Redesigning a minibinder against a bacterial nucleotidyltransferase domain

The target is a polymerase nucleotidyl transferase domain-containing protein from Bacteria, a family whose members attach nucleotides to other molecules. The binder is a 76-residue minibinder.

Target sequence: MDKAKIETILKELKERLTEIYGEDLIEIVLYGSYARGEASEDSDIDIFVLLKKVKNPFKERQKFAQIVWELSLKNDIVISALPVEYEQFQNKSLPIFCQAREEGVMI

Starting binder sequence: MRERVFEALLRIAERFKDSQVNPDVRFALLLARRTNDVDRIERKIKEQFSFFFEYGESDEEYREAFREVLEAIRAQ

Predicted structure:
């Protein structure tokens, strides 16, 4: 996937998420193979959606799941978008959070 | 083989269309469209399941949907 095309898709995703969340949306963090520059044709796009507050990540994901599905189909890609409370992202020792803090690219 | 996995996942997605687990089934569909590697599909889905177990609250519906997705993938 062309780097410029990925950036365009993520810009649209950020715009749609901003419509939903406004100021509650703190950041969108790209992590995984695309962030490391190691992505192949088959790679999914891995994203954390950092929000001020997330009480139930399953219910939070429902708010944007259709958008992620539509963008994935429209562009023939796989997007993994997971909602995470910003303070938990910064403070928890989960390996995936640590990796994203070290190598992640803010969108 | 990919057509059978895809068709099975479509049926699962329809059954769970109003469920909070539906995005996970749709994620599996997107993967199955792009690769013939059943083991890779299974690994990616297990990673997503583990995230929600560790970070979120899981329930029996989520466990059932996960089990059905894995069974559909393994039936190849």

The binder sits against a target helix running from P57 to L73, and beside it the strand residues V78, S80, L82 and V84. The target's acidic loop residues D42, D44 and D76 lie at one side, and its F97 adds to a greasy patch near P57. On the binder, helix 2 carries D24, R26, F27, L30, R33 and R34, while helix 3 carries R40, K44, Q48, F51, F52 and Y55. Structures and verdicts alike come from computation, not from measured binding, so whether any of these designs truly binds is unknown. Each design alters the running best, and its changes are carried forward only if they are expected to help.

Design 1. The changes are L30M and R40Y. In the starting binder, L30 lies against the target's W69, S72, L73 and V78, while the side chain of R40 hydrogen-bonds to the backbone of D42. Together the changes are expected to make no real difference, and the starting binder remains the running best. M30 keeps all four of L30's contacts, and Y40 hydrogen-bonds to D44 instead. Methionine is also nonpolar, which probably explains why the swap is tolerated.

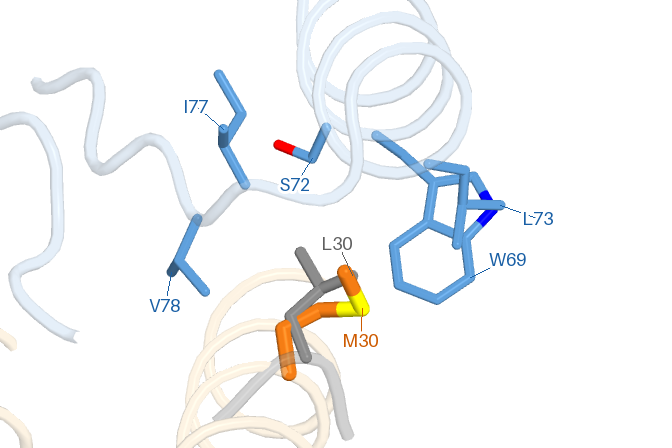
Close-up of L30M, with the old side chain in gray, the new one in orange and the target's W69, S72, L73, I77 and V78 in blue. Dashes in these pictures mark polar contacts in a single prediction; a bond that most other predictions lack is treated as absent in the text.

Design 2. Here the change is Q20E, in the loop before helix 2. Q20 rests on the target's F58, and its backbone hydrogen-bonds to R61 and Q62. The prediction is a tie, so Q20 stays. E20 gains a salt bridge with the target's K59 but keeps only the backbone bond to Q62. The new charge pairing may simply offset what is lost.

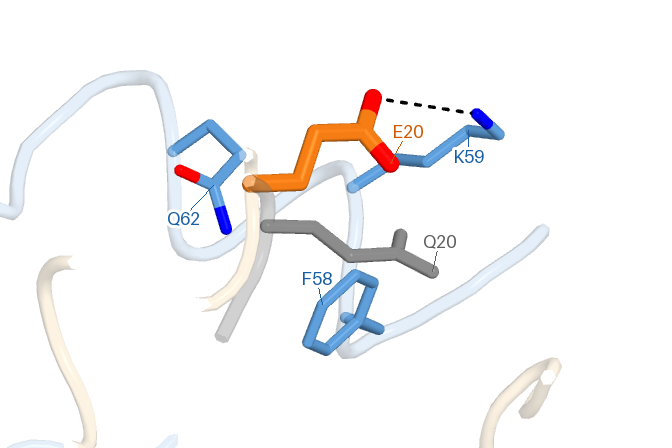
Close-up of Q20E beside the target's F58, K59 and Q62.

Design 3. This one pairs R40K with E54N, both on helix 3. R40 reaches the backbone of the target's D42, and E54 only grazes L94. Again the pair is expected to be neutral, and neither change is kept. K40 still hydrogen-bonds to the D42 backbone, as another positively charged side chain plausibly can, while N54 has no lasting contact with the target.

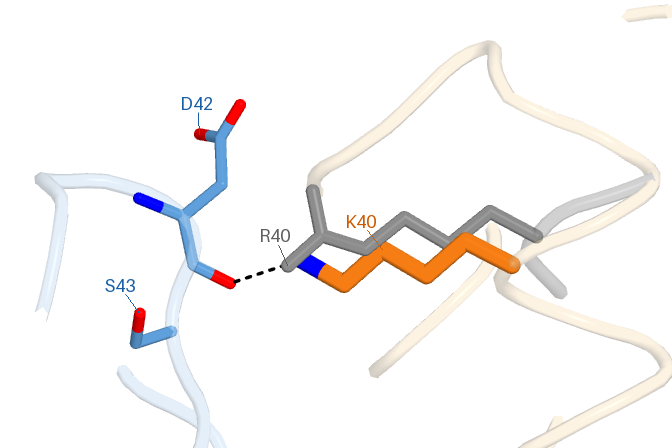
Close-up of R40K beside the target's D42 and S43.

Design 4. The changes are V21Y and Q48D. Neither old residue does much: V21 brushes the target's Q62, and Q48 brushes R61 and S80. This pair is expected to hurt, and the running best is unchanged. Y21 now lies on F58, but the backbone hydrogen bonds from the binder's Q20 to R61 and Q62 disappear. Their loss may explain the result, though the two changes cannot be told apart.

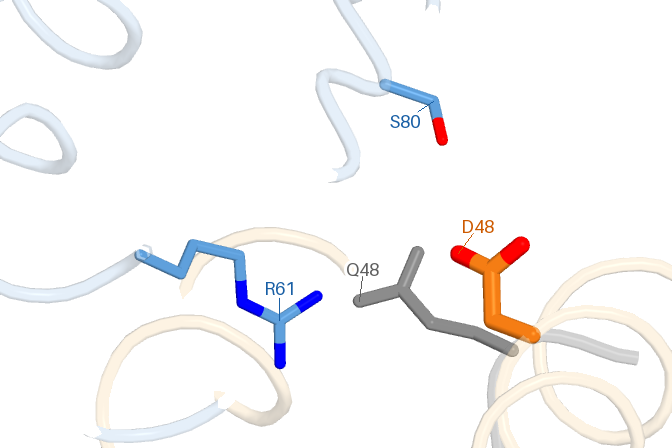
Close-up of Q48D beside the target's R61 and S80.

Design 5. Two changes fall on helix 2: R26E and L30Y. R26 lies along the target's W69, and L30 fills the space among W69, S72, L73 and V78. Made together, they are expected to hurt, and both are dropped. Y30 holds the same four contacts and adds hydrogen bonds to the backbone of S72 and I77, but E26 hardly meets W69. The binder's R34 also loses its bond to the backbone of E41. Which change does the damage is unclear.

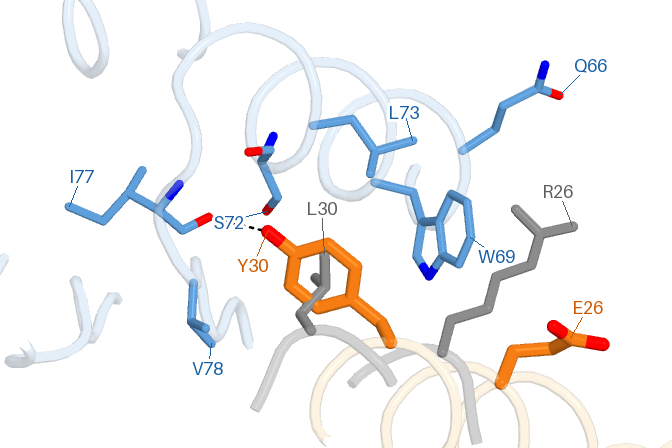
Close-up of R26E and L30Y beside the target's Q66, W69, S72, L73, I77 and V78.

Design 6. K44M and F52N come next. K44 forms a salt bridge with the target's D44, and F52 covers P57, F58, R61 and L82. The outlook is worse than for the running best, which stands. The model cannot place this variant reliably, so its new contacts are unknown. One change removes a charge that matches D44 and the other puts a polar group on a largely greasy surface; either could be to blame.

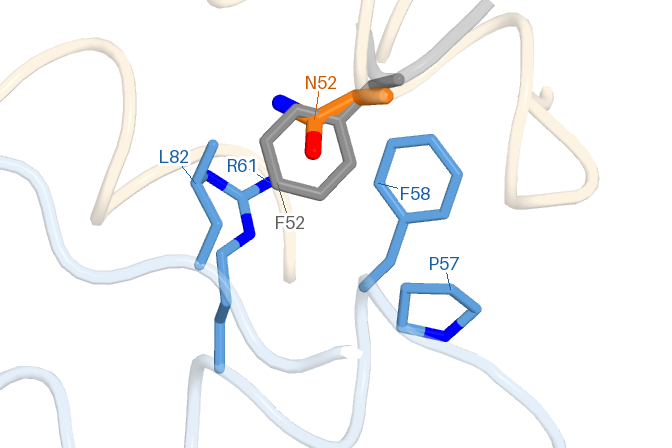
Close-up of F52N beside the target's P57, F58, R61 and L82.

Design 7. L30K and Y55D place charged side chains at two buried-looking contacts. L30 touches the target's W69, S72, L73 and V78; Y55 touches P57, V84, Q88 and F97, and its side chain hydrogen-bonds to the backbone of E85. The pair is expected to hurt badly, and neither goes forward. Here too the predicted pose is unreliable. Charge set against mostly nonpolar neighbors is the likely problem, without showing which change matters more.

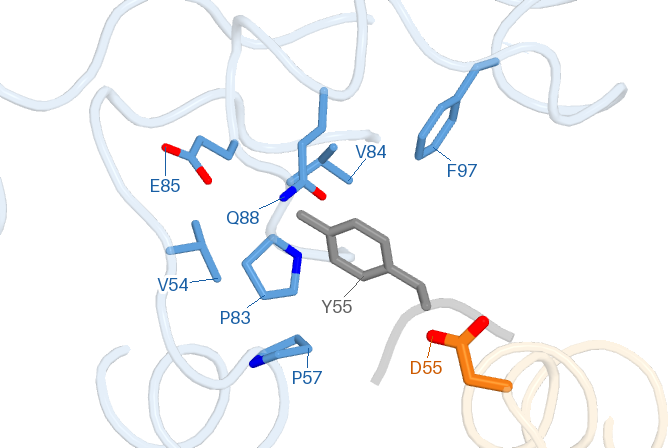
Close-up of Y55D, laid onto the earlier design's pose, beside the target's V54, P57, P83, V84, E85, Q88 and F97.

Design 8. A single change, R26F, replaces a charged side chain with an aromatic one where R26 lies on the target's W69. It is expected to leave binding about where it was, and R26 is retained. F26 still covers W69, which suits an aromatic neighbor, while Q20 of the binder loses its contact with F58 and its backbone bond to R61.

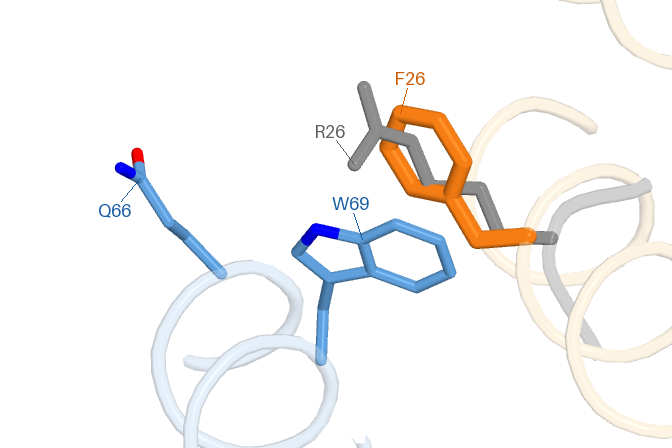
Close-up of R26F beside the target's Q66 and W69.

Design 9. The changes are I45V and F52M on helix 3. I45 has no steady contact with the target; F52 covers P57, F58, R61 and L82. This pair is expected to help greatly, and both changes carry forward in a new running best. M52 meets the same four target residues as F52, and V45 touches none. The contacts therefore do not explain so large a gain, and it cannot be assigned to either change alone.

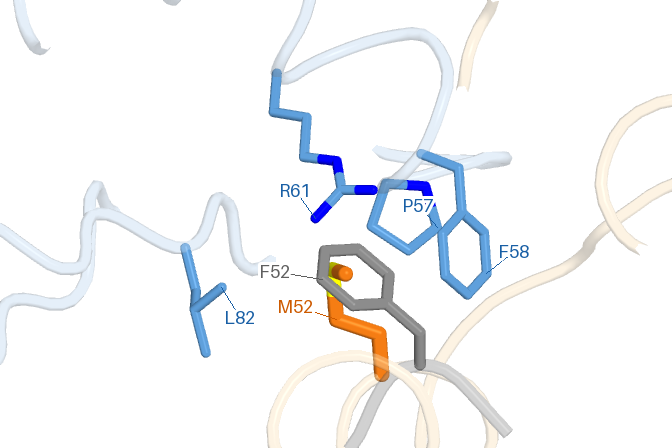
Close-up of F52M beside the target's P57, F58, R61 and L82.

Design 10. R33Q is made on the new running best, where R33 lies on the target's L73 and forms a salt bridge with D76. The change is expected to hurt, so R33 stays. Q33 only grazes L73 and, being uncharged, cannot replace the salt bridge. The binder's R34 picks up a salt bridge with D76, but apparently this does not make up the difference.

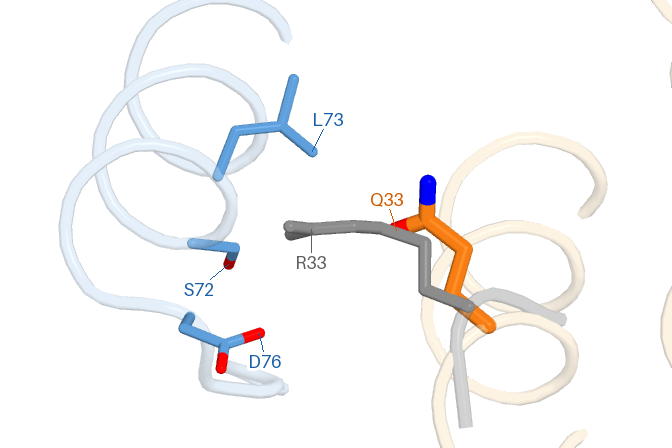
Close-up of R33Q beside the target's S72, L73 and D76.

Design 11. At the same position, R33E reverses the charge of the side chain that pairs with the target's D76. It is expected to hurt severely, and R33 is kept once more. E33 has no steady contact with the target, even though R34 again pairs with D76. Placing a negative charge near an acidic residue probably invites repulsion, which fits a larger penalty than that of neutral glutamine.

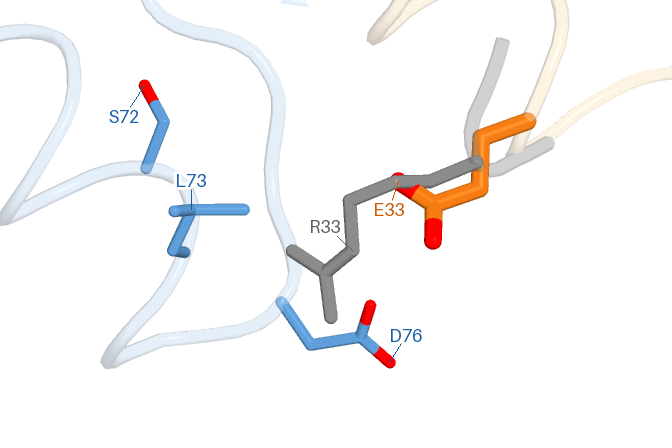
Close-up of R33E beside the target's S72, L73 and D76.

Design 12. R26V returns to helix 2. In the running best, R26 lies on the target's Q66 and W69 and its side chain hydrogen-bonds to Q66. Valine here is expected to hurt, and it is not adopted. V26 still touches W69 but loses Q66 altogether. Its side chain is small and cannot hydrogen-bond, so it probably covers less than arginine, or than the larger phenylalanine tried earlier.

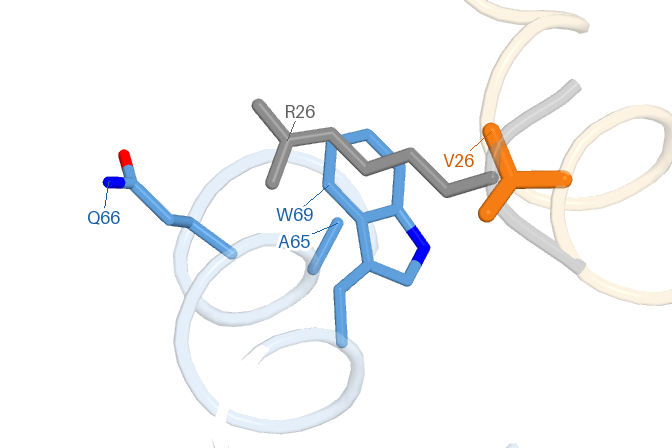
Close-up of R26V beside the target's A65, Q66 and W69.

Design 13. L30Y appears again, now with E57Q. L30 still meets the target's W69, S72, L73 and V78, while E57 lies on K55 and bonds to it backbone to backbone. The pair is expected to hurt a great deal, and the running best holds. Y30 gains a hydrogen bond to the backbone of S72 but loses L73, and Q57 merely grazes F58. Tyrosine's added polarity and bulk may suit this greasy pocket poorly, though E57Q could share the blame.

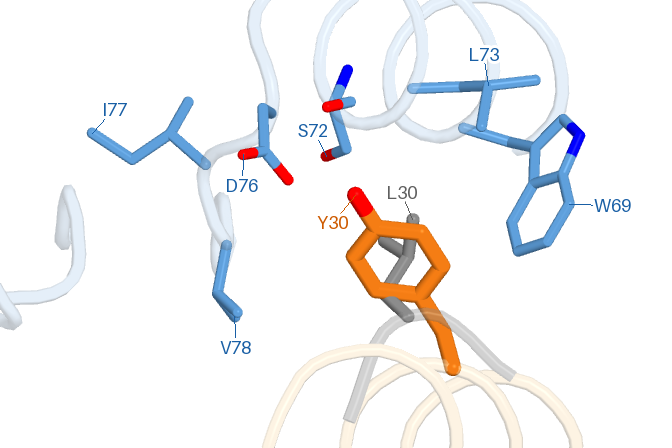
Close-up of L30Y beside the target's W69, S72, L73, D76, I77 and V78.

Design 14. R33Q is now joined by Q48K. R33 provides the contact with L73 and the salt bridge with D76; Q48 hydrogen-bonds to the target's S80 and lies on L82. This combination is expected to hurt, and both original residues stay. K48 forms salt bridges with D44 and D46, yet Q33 again gives up the pairing with D76. Since R33Q is also expected to hurt by itself, the effect of Q48K remains hidden.

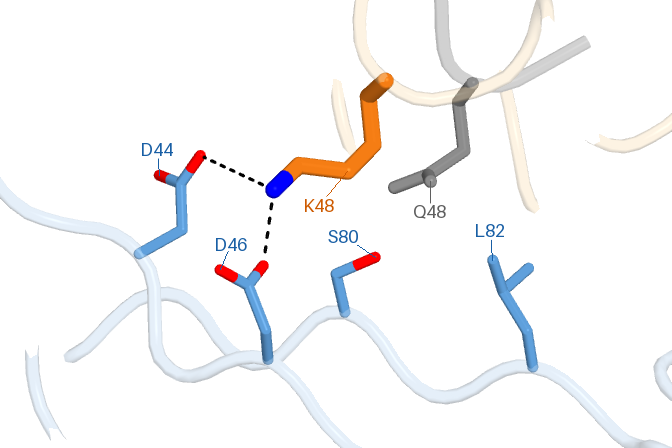
Close-up of Q48K beside the target's D44, D46, S80 and L82.

Design 15. S19R changes a loop residue whose backbone hydrogen-bonds to the target's Q62. No real difference is expected, and S19 remains. R19 makes the same backbone bond. Because that contact does not use the side chain, its identity probably matters little here.

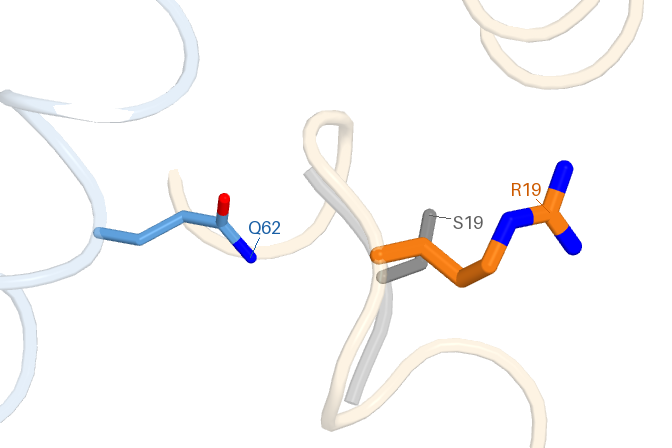
Close-up of S19R beside the target's Q62.

Design 16. D24E lengthens an acidic side chain that forms a salt bridge with the target's R61, leaving its charge unchanged. The change is expected to hurt, and D24 is retained. E24 still pairs with R61, but elsewhere the binder's F27 loses D44 and M52 loses L82. Charge alone evidently does not settle the matter; the extra length may fit less well, though the contacts do not prove it.

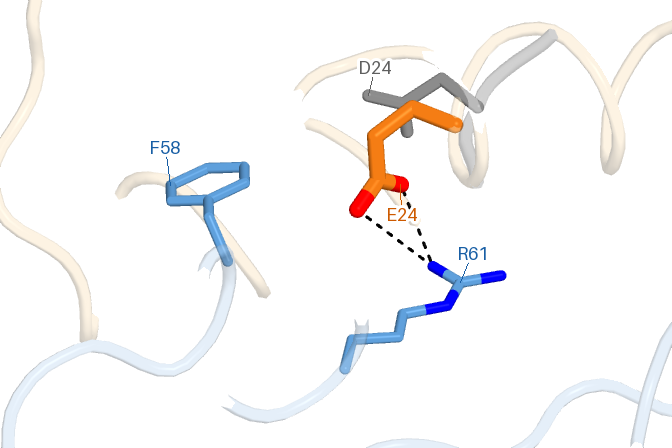
Close-up of D24E beside the target's F58 and R61.

Design 17. Q48Y swaps a polar side chain for a large aromatic one where Q48 hydrogen-bonds to the target's S80 and lies on L82. It is expected to hurt, so Q48 stays. Y48 still covers L82 but no longer bonds to S80, and the binder's Q20 loses its contacts with K59 and Q62. The missing hydrogen bond is a likely part of the cost.

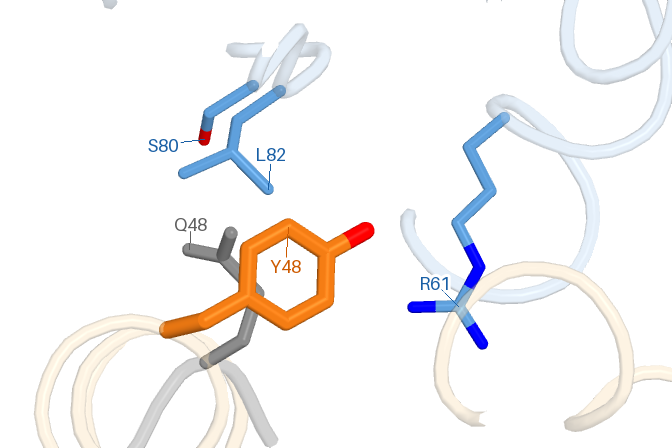
Close-up of Q48Y beside the target's R61, S80 and L82.

Design 18. Y55L removes an aromatic ring and its hydroxyl. Y55 lies on the target's P57, V84, K92 and F97, and its side chain hydrogen-bonds to the backbone of P83. The change is expected to help, and L55 enters the running best. L55 touches only P57 and F97, so it succeeds in the model with fewer contacts. A compact, fully nonpolar side chain may suit these two greasy neighbors better, but the contacts alone do not account for the gain.

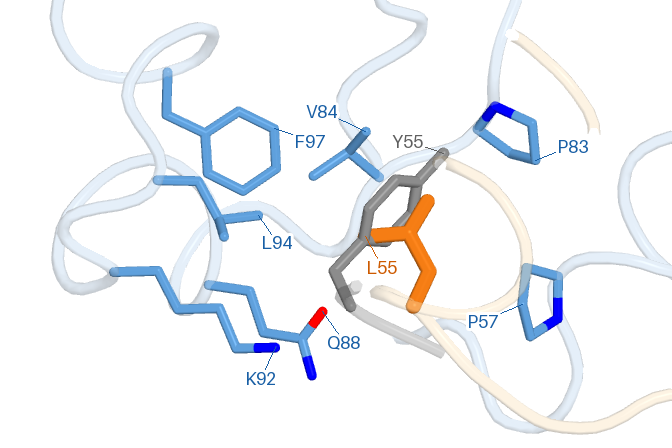
Close-up of Y55L beside the target's P57, P83, V84, Q88, K92, L94 and F97.

The last running best is the best design overall, and it is predicted to bind far better than the starting binder. It differs by I45V, F52M and Y55L.

Final binder sequence: MRERVFEALLRIAERFKDSQVNPDVRFALLLARRTNDVDRIERKVKEQFSFMFELGESDEEYREAFREVLEAIRAQ

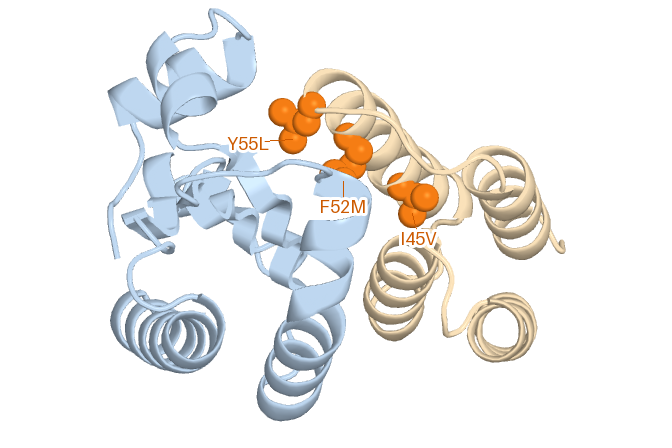
The whole final complex, with the target in pale blue, the binder in pale orange and the side chains that differ from the start as orange spheres.

What does this target want from a binder? Along its helix, the predictions favor a nonpolar side chain at binder position 30, against W69, S72, L73 and V78. Leucine serves, and methionine looks equivalent; tyrosine and lysine appear only in pairs expected to hurt, so they are best avoided, with some doubt. Position 26 favors a side chain large enough to cover W69. Arginine and phenylalanine do this about equally well, while valine falls short.

Charge matters most clearly at position 33, where arginine pairs with the target's D76. Losing the positive charge is expected to hurt, and reversing it to hurt far more. Position 24 favors aspartate for R61, and the longer glutamate is not an equal substitute. Lysine at 44 matches the target's D44, though its replacement is tested only alongside F52N.

On helix 3, position 48 favors glutamine, which reaches both S80 and L82. Tyrosine is expected to hurt there, while aspartate and lysine are tried only with other changes. Position 55 favors leucine against P57 and F97, and a charge there looks risky. Methionine at 52 belongs to the most helpful pair, but I45V came with it, so its own worth is unsettled. Positions 19 and 20 lean on backbone hydrogen bonds and tolerate the side-chain changes tried. Overall, the predictions favor nonpolar side chains over the greasy patches, positive charge facing D76, and caution with any change that gives up an existing polar contact.